# Mutating a minibinder against bacterial triosephosphate isomerase

The target was a bacterial triosephosphate isomerase, an enzyme of glycolysis. The site was a largely helical surface, with hydrophobic side chains and exposed glycines bordered by charged residues. The binder had 81 residues and faced the site with its second and third helices.

Target sequence: MAGGDKNIWIVANWKSNKTIAEALEWIGQVGPQIPKAEWLKVVVCPTFSALSEVKKAITVGNFPILVGSQDLSPFGNGAYTGEESAQNLKELISLTILGHSERRQNFAENDEIVGRKLQKANESGILPLVCVQSTQTPVPSGCGLVAYEPSFAIGTGNPDTPENADELAKLLKGSYGEGLEVLYGGSVNSGNVNNFIIQEYLSGVLVGGASLDAAEFTKICKIVGERV

Starting binder: DDDDLDDLLDDDDDEENGPRFRFARRIARQIRDGEGNPDAIFLLILFFQAVRRRARRGGDGNEDDRRLARLMRRLMMRLFR

All structures and binding effects described here were computed, not measured. Each step mutated the best binder so far, called the template, and was compared with it.

## The hydrophobic patch and its rim

Step 1 put glutamate in place of Asp39, in helix 3, and predicted affinity was lower. The aspartate had rested against the target's Lys56. Glutamate kept the charge and added reach, yet the variant could not be placed reliably, a result this contact did not explain.

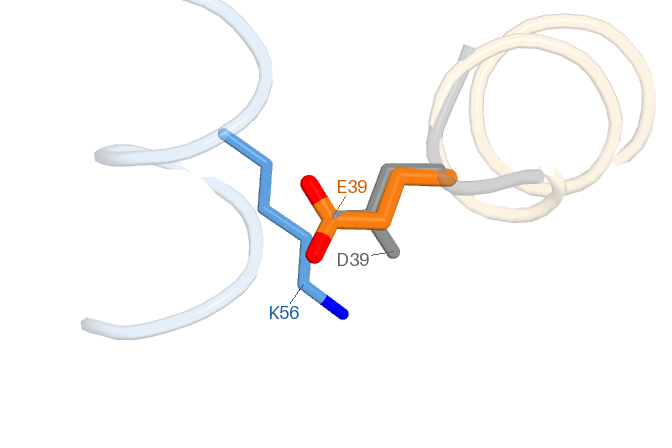
Glutamate in place of Asp39 near the target's Lys56, with the old side chain gray, the new one orange and target residues blue. Each close-up shows one of several predicted models, with close polar atoms joined by dashes; the text goes by what most predictions agree on, which may be fewer bonds.

Step 2 introduced tyrosine in place of Arg26, arginine in place of Leu43 and glutamate in place of Arg54. The combination was predicted to weaken binding and gave no dependable complex. Arg26 had hydrogen-bonded to the backbone of target Gly61, Leu43 had lain against target Leu24, Ala57 and Val60, and Arg54 had formed a salt bridge with target Glu25. Burying a charge at 43 or setting two acids together at 54 could each have been costly.

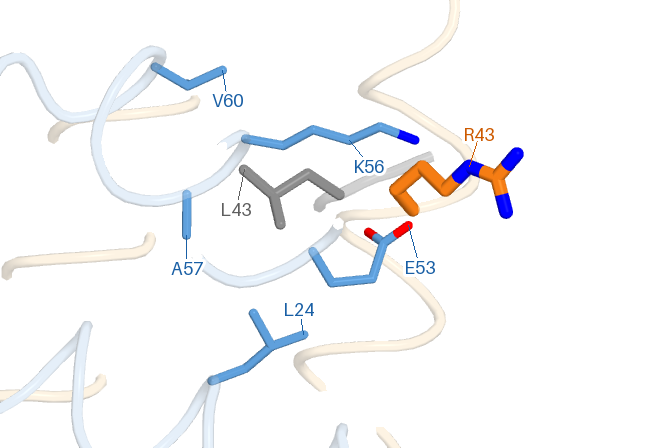
Arginine in place of Leu43, overlaid on the template's pose, with target Leu24, Ala57 and Val60.

Step 3 changed helix 2, with valine in place of Pro19, methionine in place of Arg22 and glycine in place of Phe23. It was inferior by the score, and its binding mode was uncertain. Pro19 had sat against target Gln29, Pro32 and Gln33, while Arg22 only grazed the surface. Phe23 had covered target Gly28, Ala57, Gly61 and Phe63. Small residues leave room for a large ring, so removing it may have opened a gap, although the three mutations were not separated.

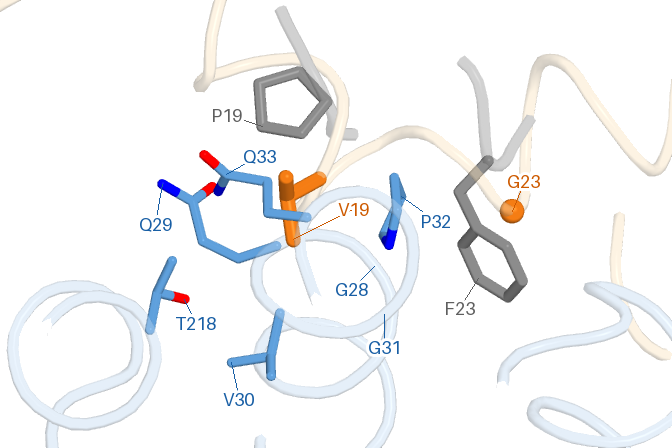
Glycine in place of Phe23 and valine in place of Pro19, overlaid on the template's pose, with target Gly28, Gln29, Pro32 and Gln33.

With isoleucine in place of Arg20, tyrosine in place of Phe23 and histidine in place of Gln30, step 4 had lower predicted affinity. No convincing pose emerged. Isoleucine could not reproduce the salt bridge from Arg20 to target Glu25, and tyrosine added a hydroxyl to a ring in mostly nonpolar surroundings. Either might have mattered more than the change at Gln30, which had only brushed target Val60.

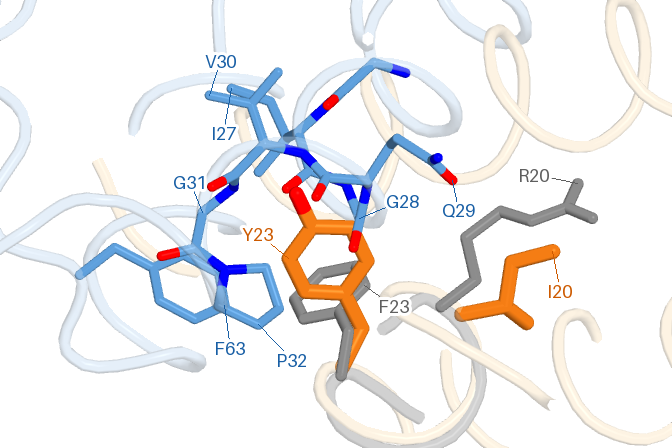
Tyrosine in place of Phe23 and isoleucine in place of Arg20, overlaid on the template's pose, with target Gly28, Gln29 and Phe63.

## The glutamates and the Gly61 edge

Step 5 placed leucine in place of Ala40 and glycine in place of Ala50, both in helix 3. This was predicted to strengthen binding, and the variant became the template. Leu40 gained a light touch on target Val60, while Gly50 exchanged packing against target Ala21 for glancing contacts with Ala21, Glu22 and Glu25. The binder's Arg53 gained a salt bridge to target Glu22, and Arg20 packed against target Glu25, although Val51 lost its backbone hydrogen bond to that glutamate and Arg54 its packing there. The helix may have settled differently, but neither mutation was tested alone.

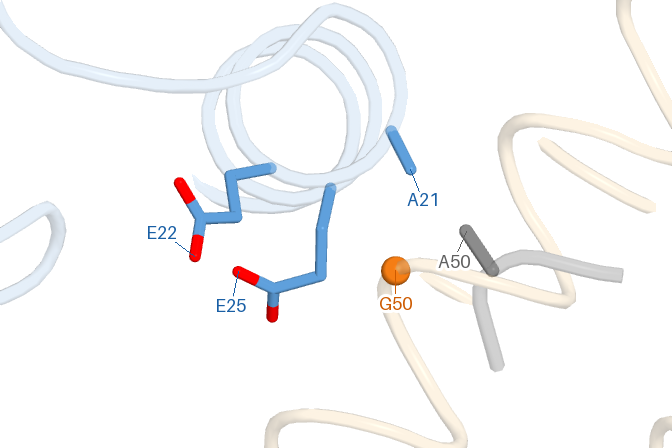
Glycine in place of Ala50, with target Ala21, Glu22 and Glu25.

Predicted affinity was much lower in step 6, which combined tyrosine in place of Arg26 with serine in place of Arg53. The complex could no longer be modelled with confidence. Arg26 had leaned on target Gly61, and serine was too short and lacked the charge to keep the new bridge to target Glu22. That loss was a plausible cause, though tyrosine may have contributed.

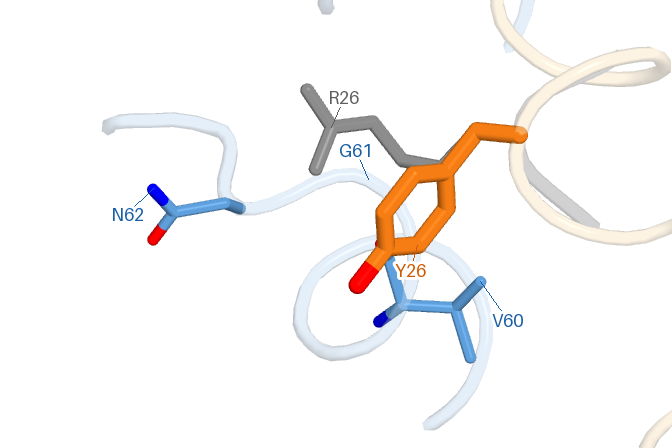
Tyrosine in place of Arg26, overlaid on the template's pose, with target Val60, Gly61 and Asn62.

Step 7 tried lysine in place of Arg20 and valine in place of Ile27, and was far inferior by the score, with no reliable pose. Arg20 had bridged to target Glu25 while lying along Gly28 and Gln29, and Ile27 had packed against target Val60. Lysine lacks arginine's flat, multiply hydrogen-bonding head, and valine is a carbon smaller than isoleucine, so both contacts may have loosened.

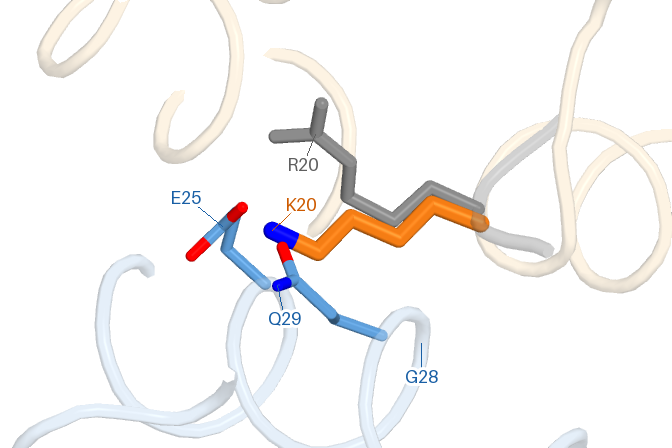
Lysine in place of Arg20, overlaid on the template's pose, with target Glu25, Gly28 and Gln29.

Histidine in place of Arg54, the only mutation in step 8, was predicted to weaken binding greatly. The arginine had paired with target Glu25, and without it the binder's placement became uncertain. Histidine is shorter and mostly neutral, which suggested that this position needed a long, positive side chain.

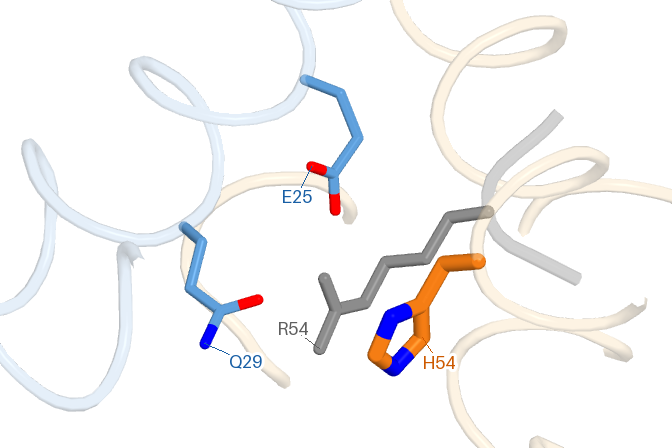
Histidine in place of Arg54, overlaid on the template's pose, with target Glu25 and Gln29.

Step 9 put arginine in place of Phe42, in helix 3. Predicted affinity was higher, and the mutation was kept. The phenylalanine had packed against target Glu53, whereas the arginine lay near target Lys56, a like charge that would ordinarily repel it. The binder's Phe47 did gain contact with target Gly28, but the local contacts did not explain the improvement.

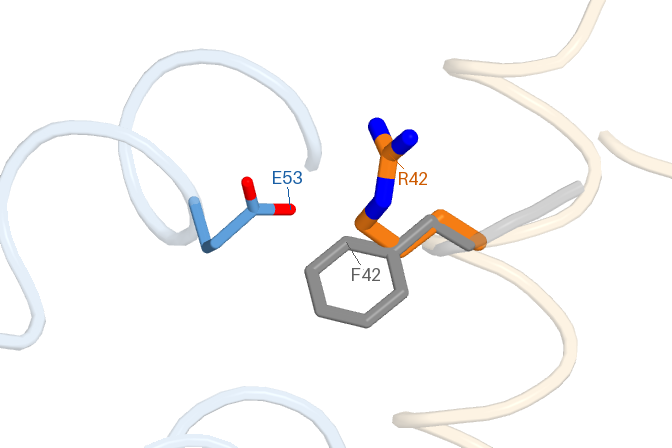
Arginine in place of Phe42, with target Glu53.

Step 10 used alanine in place of both Arg26 and Arg78, and was far inferior by the score. No trustworthy pose remained. Arg26 had packed against target Gly61 and hydrogen-bonded to its backbone, which an alanine side chain cannot do. Arg78, in helix 4, had no consistent target contact, but an indirect effect through the fold or overall charge could not be excluded.

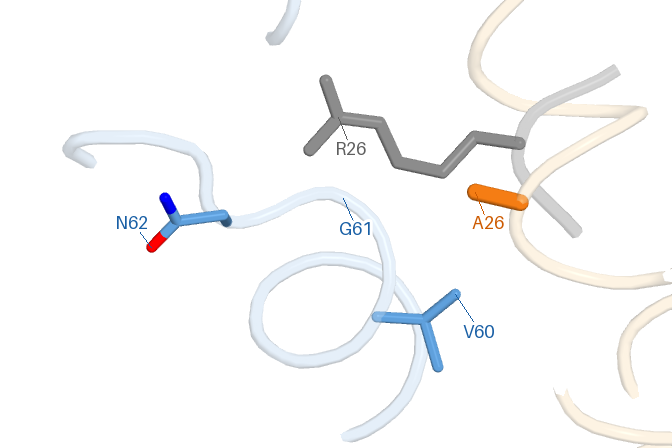
Alanine in place of Arg26, with target Val60, Gly61 and Asn62.

In step 11, alanine in place of both Arg20 and Arg26 gave much lower predicted affinity and an unresolved binding mode. Besides the Gly61 contact, this removed the side chain that had bridged to target Glu25 and hydrogen-bonded to target Gln29. Every replacement of Arg20 had now scored worse, though always alongside other mutations.

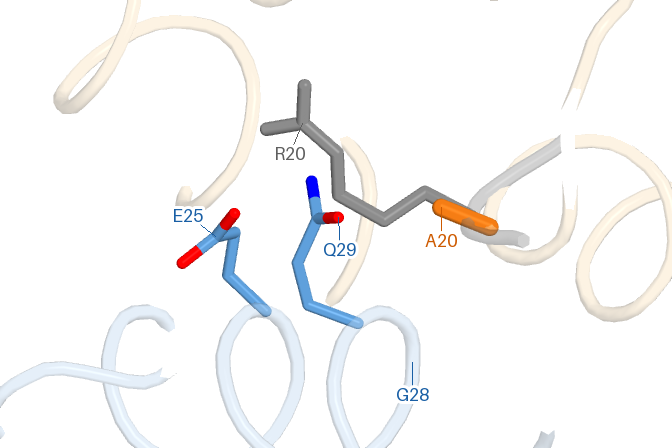
Alanine in place of Arg20, with target Glu25, Gly28 and Gln29.

Step 12 brought glutamine in place of Arg22 and lysine in place of Arg54. The pair was superior by the score and was carried forward. Gln22 skimmed target Pro32 as the arginine had, and Lys54 retained the salt bridge to target Glu25. Lysine's tolerance here, unlike histidine's, fitted a need for reach and positive charge, but the nearly unchanged contacts left the gain unexplained.

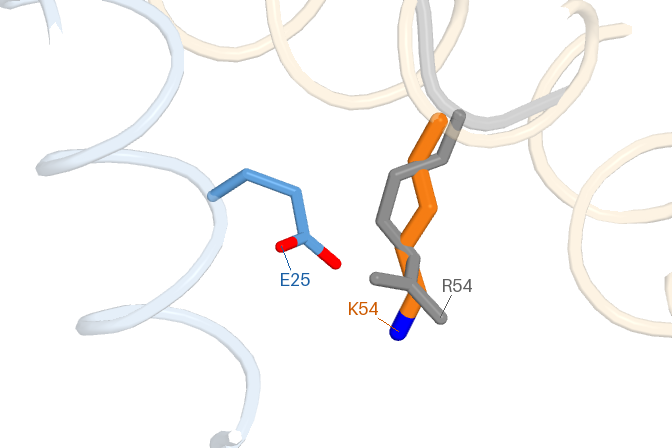
Lysine in place of Arg54, with target Glu25.

## Helix 3 and the periphery

Step 13 returned to glutamate in place of Asp39, and predicted affinity was essentially unchanged, so the template stayed. The aspartate had by now only a faint contact with target Lys56, and the longer glutamate formed a salt bridge to it. Such a bridge may gain little if it competes with water. The contrast with step 1 showed that a mutation's effect could depend on its template.

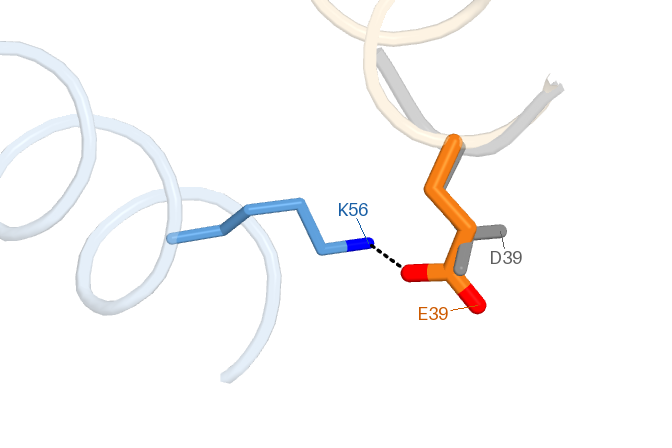
Glutamate in place of Asp39, with target Lys56.

Step 14 set glutamate in place of Leu46, arginine in place of Phe47 and lysine in place of Gln49. These were predicted to weaken binding severely, and no credible complex formed. Leu46 had contacted target Leu24 and Glu53, Phe47 had covered target Leu24, Glu25 and Gly28, and Gln49 had only skirted target Ala21. The likeliest cost was surrounding the hydrophobic Leu24 with charges, one of them an acid close to target Glu53.

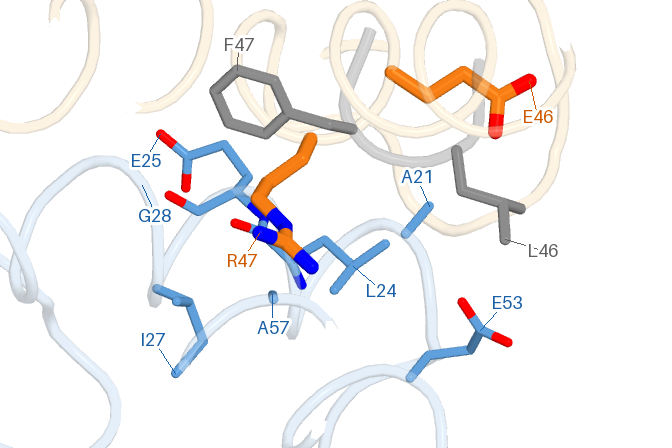
Arginine in place of Phe47 and glutamate in place of Leu46, overlaid on the template's pose, with target Leu24, Glu25, Gly28 and Glu53.

Alanine in place of Arg26 and glutamate in place of Arg52 left step 15 about level by the score, and neither was kept. Packing against target Gly61 gave way to a slight touch on Val60, while position 52 had no lasting target contact in either form. Arg26 was therefore dispensable in this setting, and its loss alone was a doubtful explanation for steps 10 and 11.

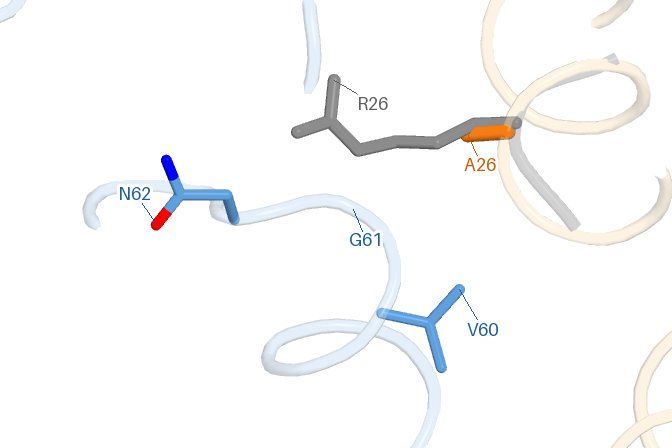
Alanine in place of Arg26, with target Val60, Gly61 and Asn62.

Step 16, isoleucine in place of Leu9, was predicted to leave binding much as it was, and the template stood. Neither side chain engaged the target from this position in helix 1, consistent with a neutral exchange of similar residues.

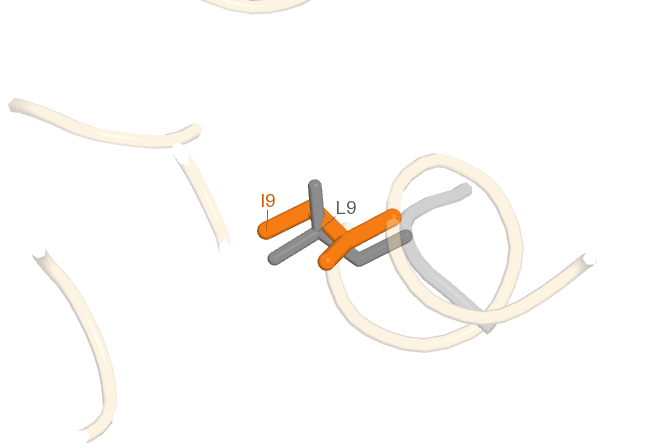
Isoleucine in place of Leu9, with no target residue close enough to draw.

Step 17 paired arginine in place of Glu15 with leucine in place of Ile27. Predicted affinity was far lower, and the pose became unreliable. Glu15 lay in a loop without stable target contact, whereas Ile27 had met target Val60. Leucine's different branching may have fitted poorly, or the charge reversal may have disturbed the binder itself.

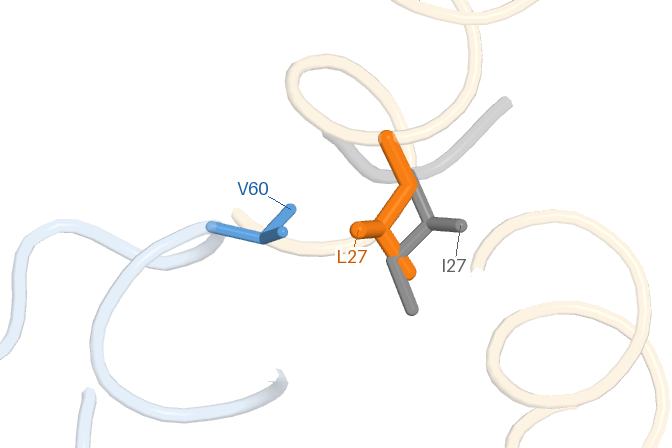
Leucine in place of Ile27, with target Val60.

Step 18 introduced asparagine in place of Asp10, serine in place of Gly34 and asparagine in place of Gly58, in helices 1, 2 and 3 respectively. The set was predicted to strengthen binding and was adopted. None of these positions held a steady target contact before or after. Elsewhere, Leu46 gained packing against target Ile20 and Lys54 against target Glu25, while Ile27 lost its packing on target Val60. The benefit was presumably indirect, perhaps from stiffer helices after two glycines were replaced.

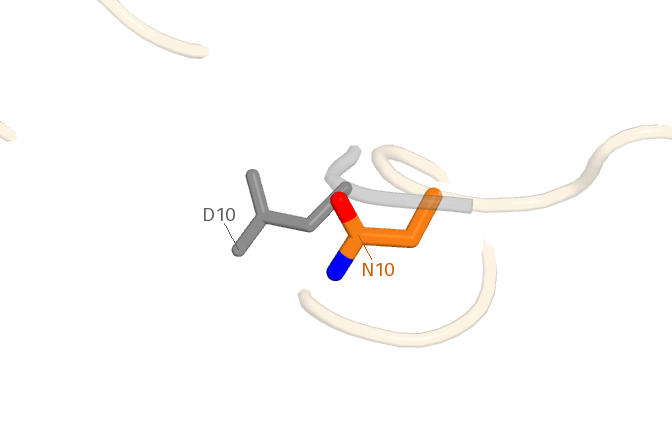
Asparagine in place of Asp10, with no target residue close enough to draw.

## The whole interface

The design from step 18 was the best overall, far superior to the start by the score and with a confidently predicted interface. It carried Asn10, Gln22, Ser34, Leu40, Arg42, Gly50, Lys54 and Asn58.

Final binder: DDDDLDDLLNDDDDEENGPRFQFARRIARQIRDSEGNPDLIRLLILFFQGVRRKARRNGDGNEDDRRLARLMRRLMMRLFR

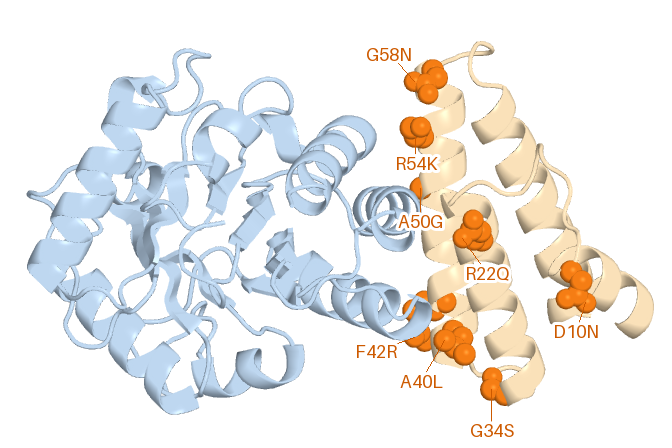
The final complex, with the target pale blue, the binder pale orange and side chains that differ from the start as orange spheres.

The predictions favored a hydrophobic center. Binder Leu43, Leu46 and Phe47 surrounded target Leu24, Phe23 spread over target Gly28, Ala57, Gly61 and Phe63, and Pro19 lay against target Gln29, Pro32 and Gln33. Along the acidic edge, they favored long, positive side chains: Arg20 bridged to target Glu25, Lys54 packed against it, and Arg53 and Arg57 bridged to target Glu22. At the other edge, Gln30 hydrogen-bonded to the backbone of target Val60, and Arg26 rested on target Gly61.

The predictions disfavored charges at binder positions 43, 46 and 47, and replacements of Arg20, Phe23, Ile27 or Arg53, although all that evidence came from combined mutations. The clearest single warning was histidine at 54, where the models favored arginine or lysine facing the target's Glu25.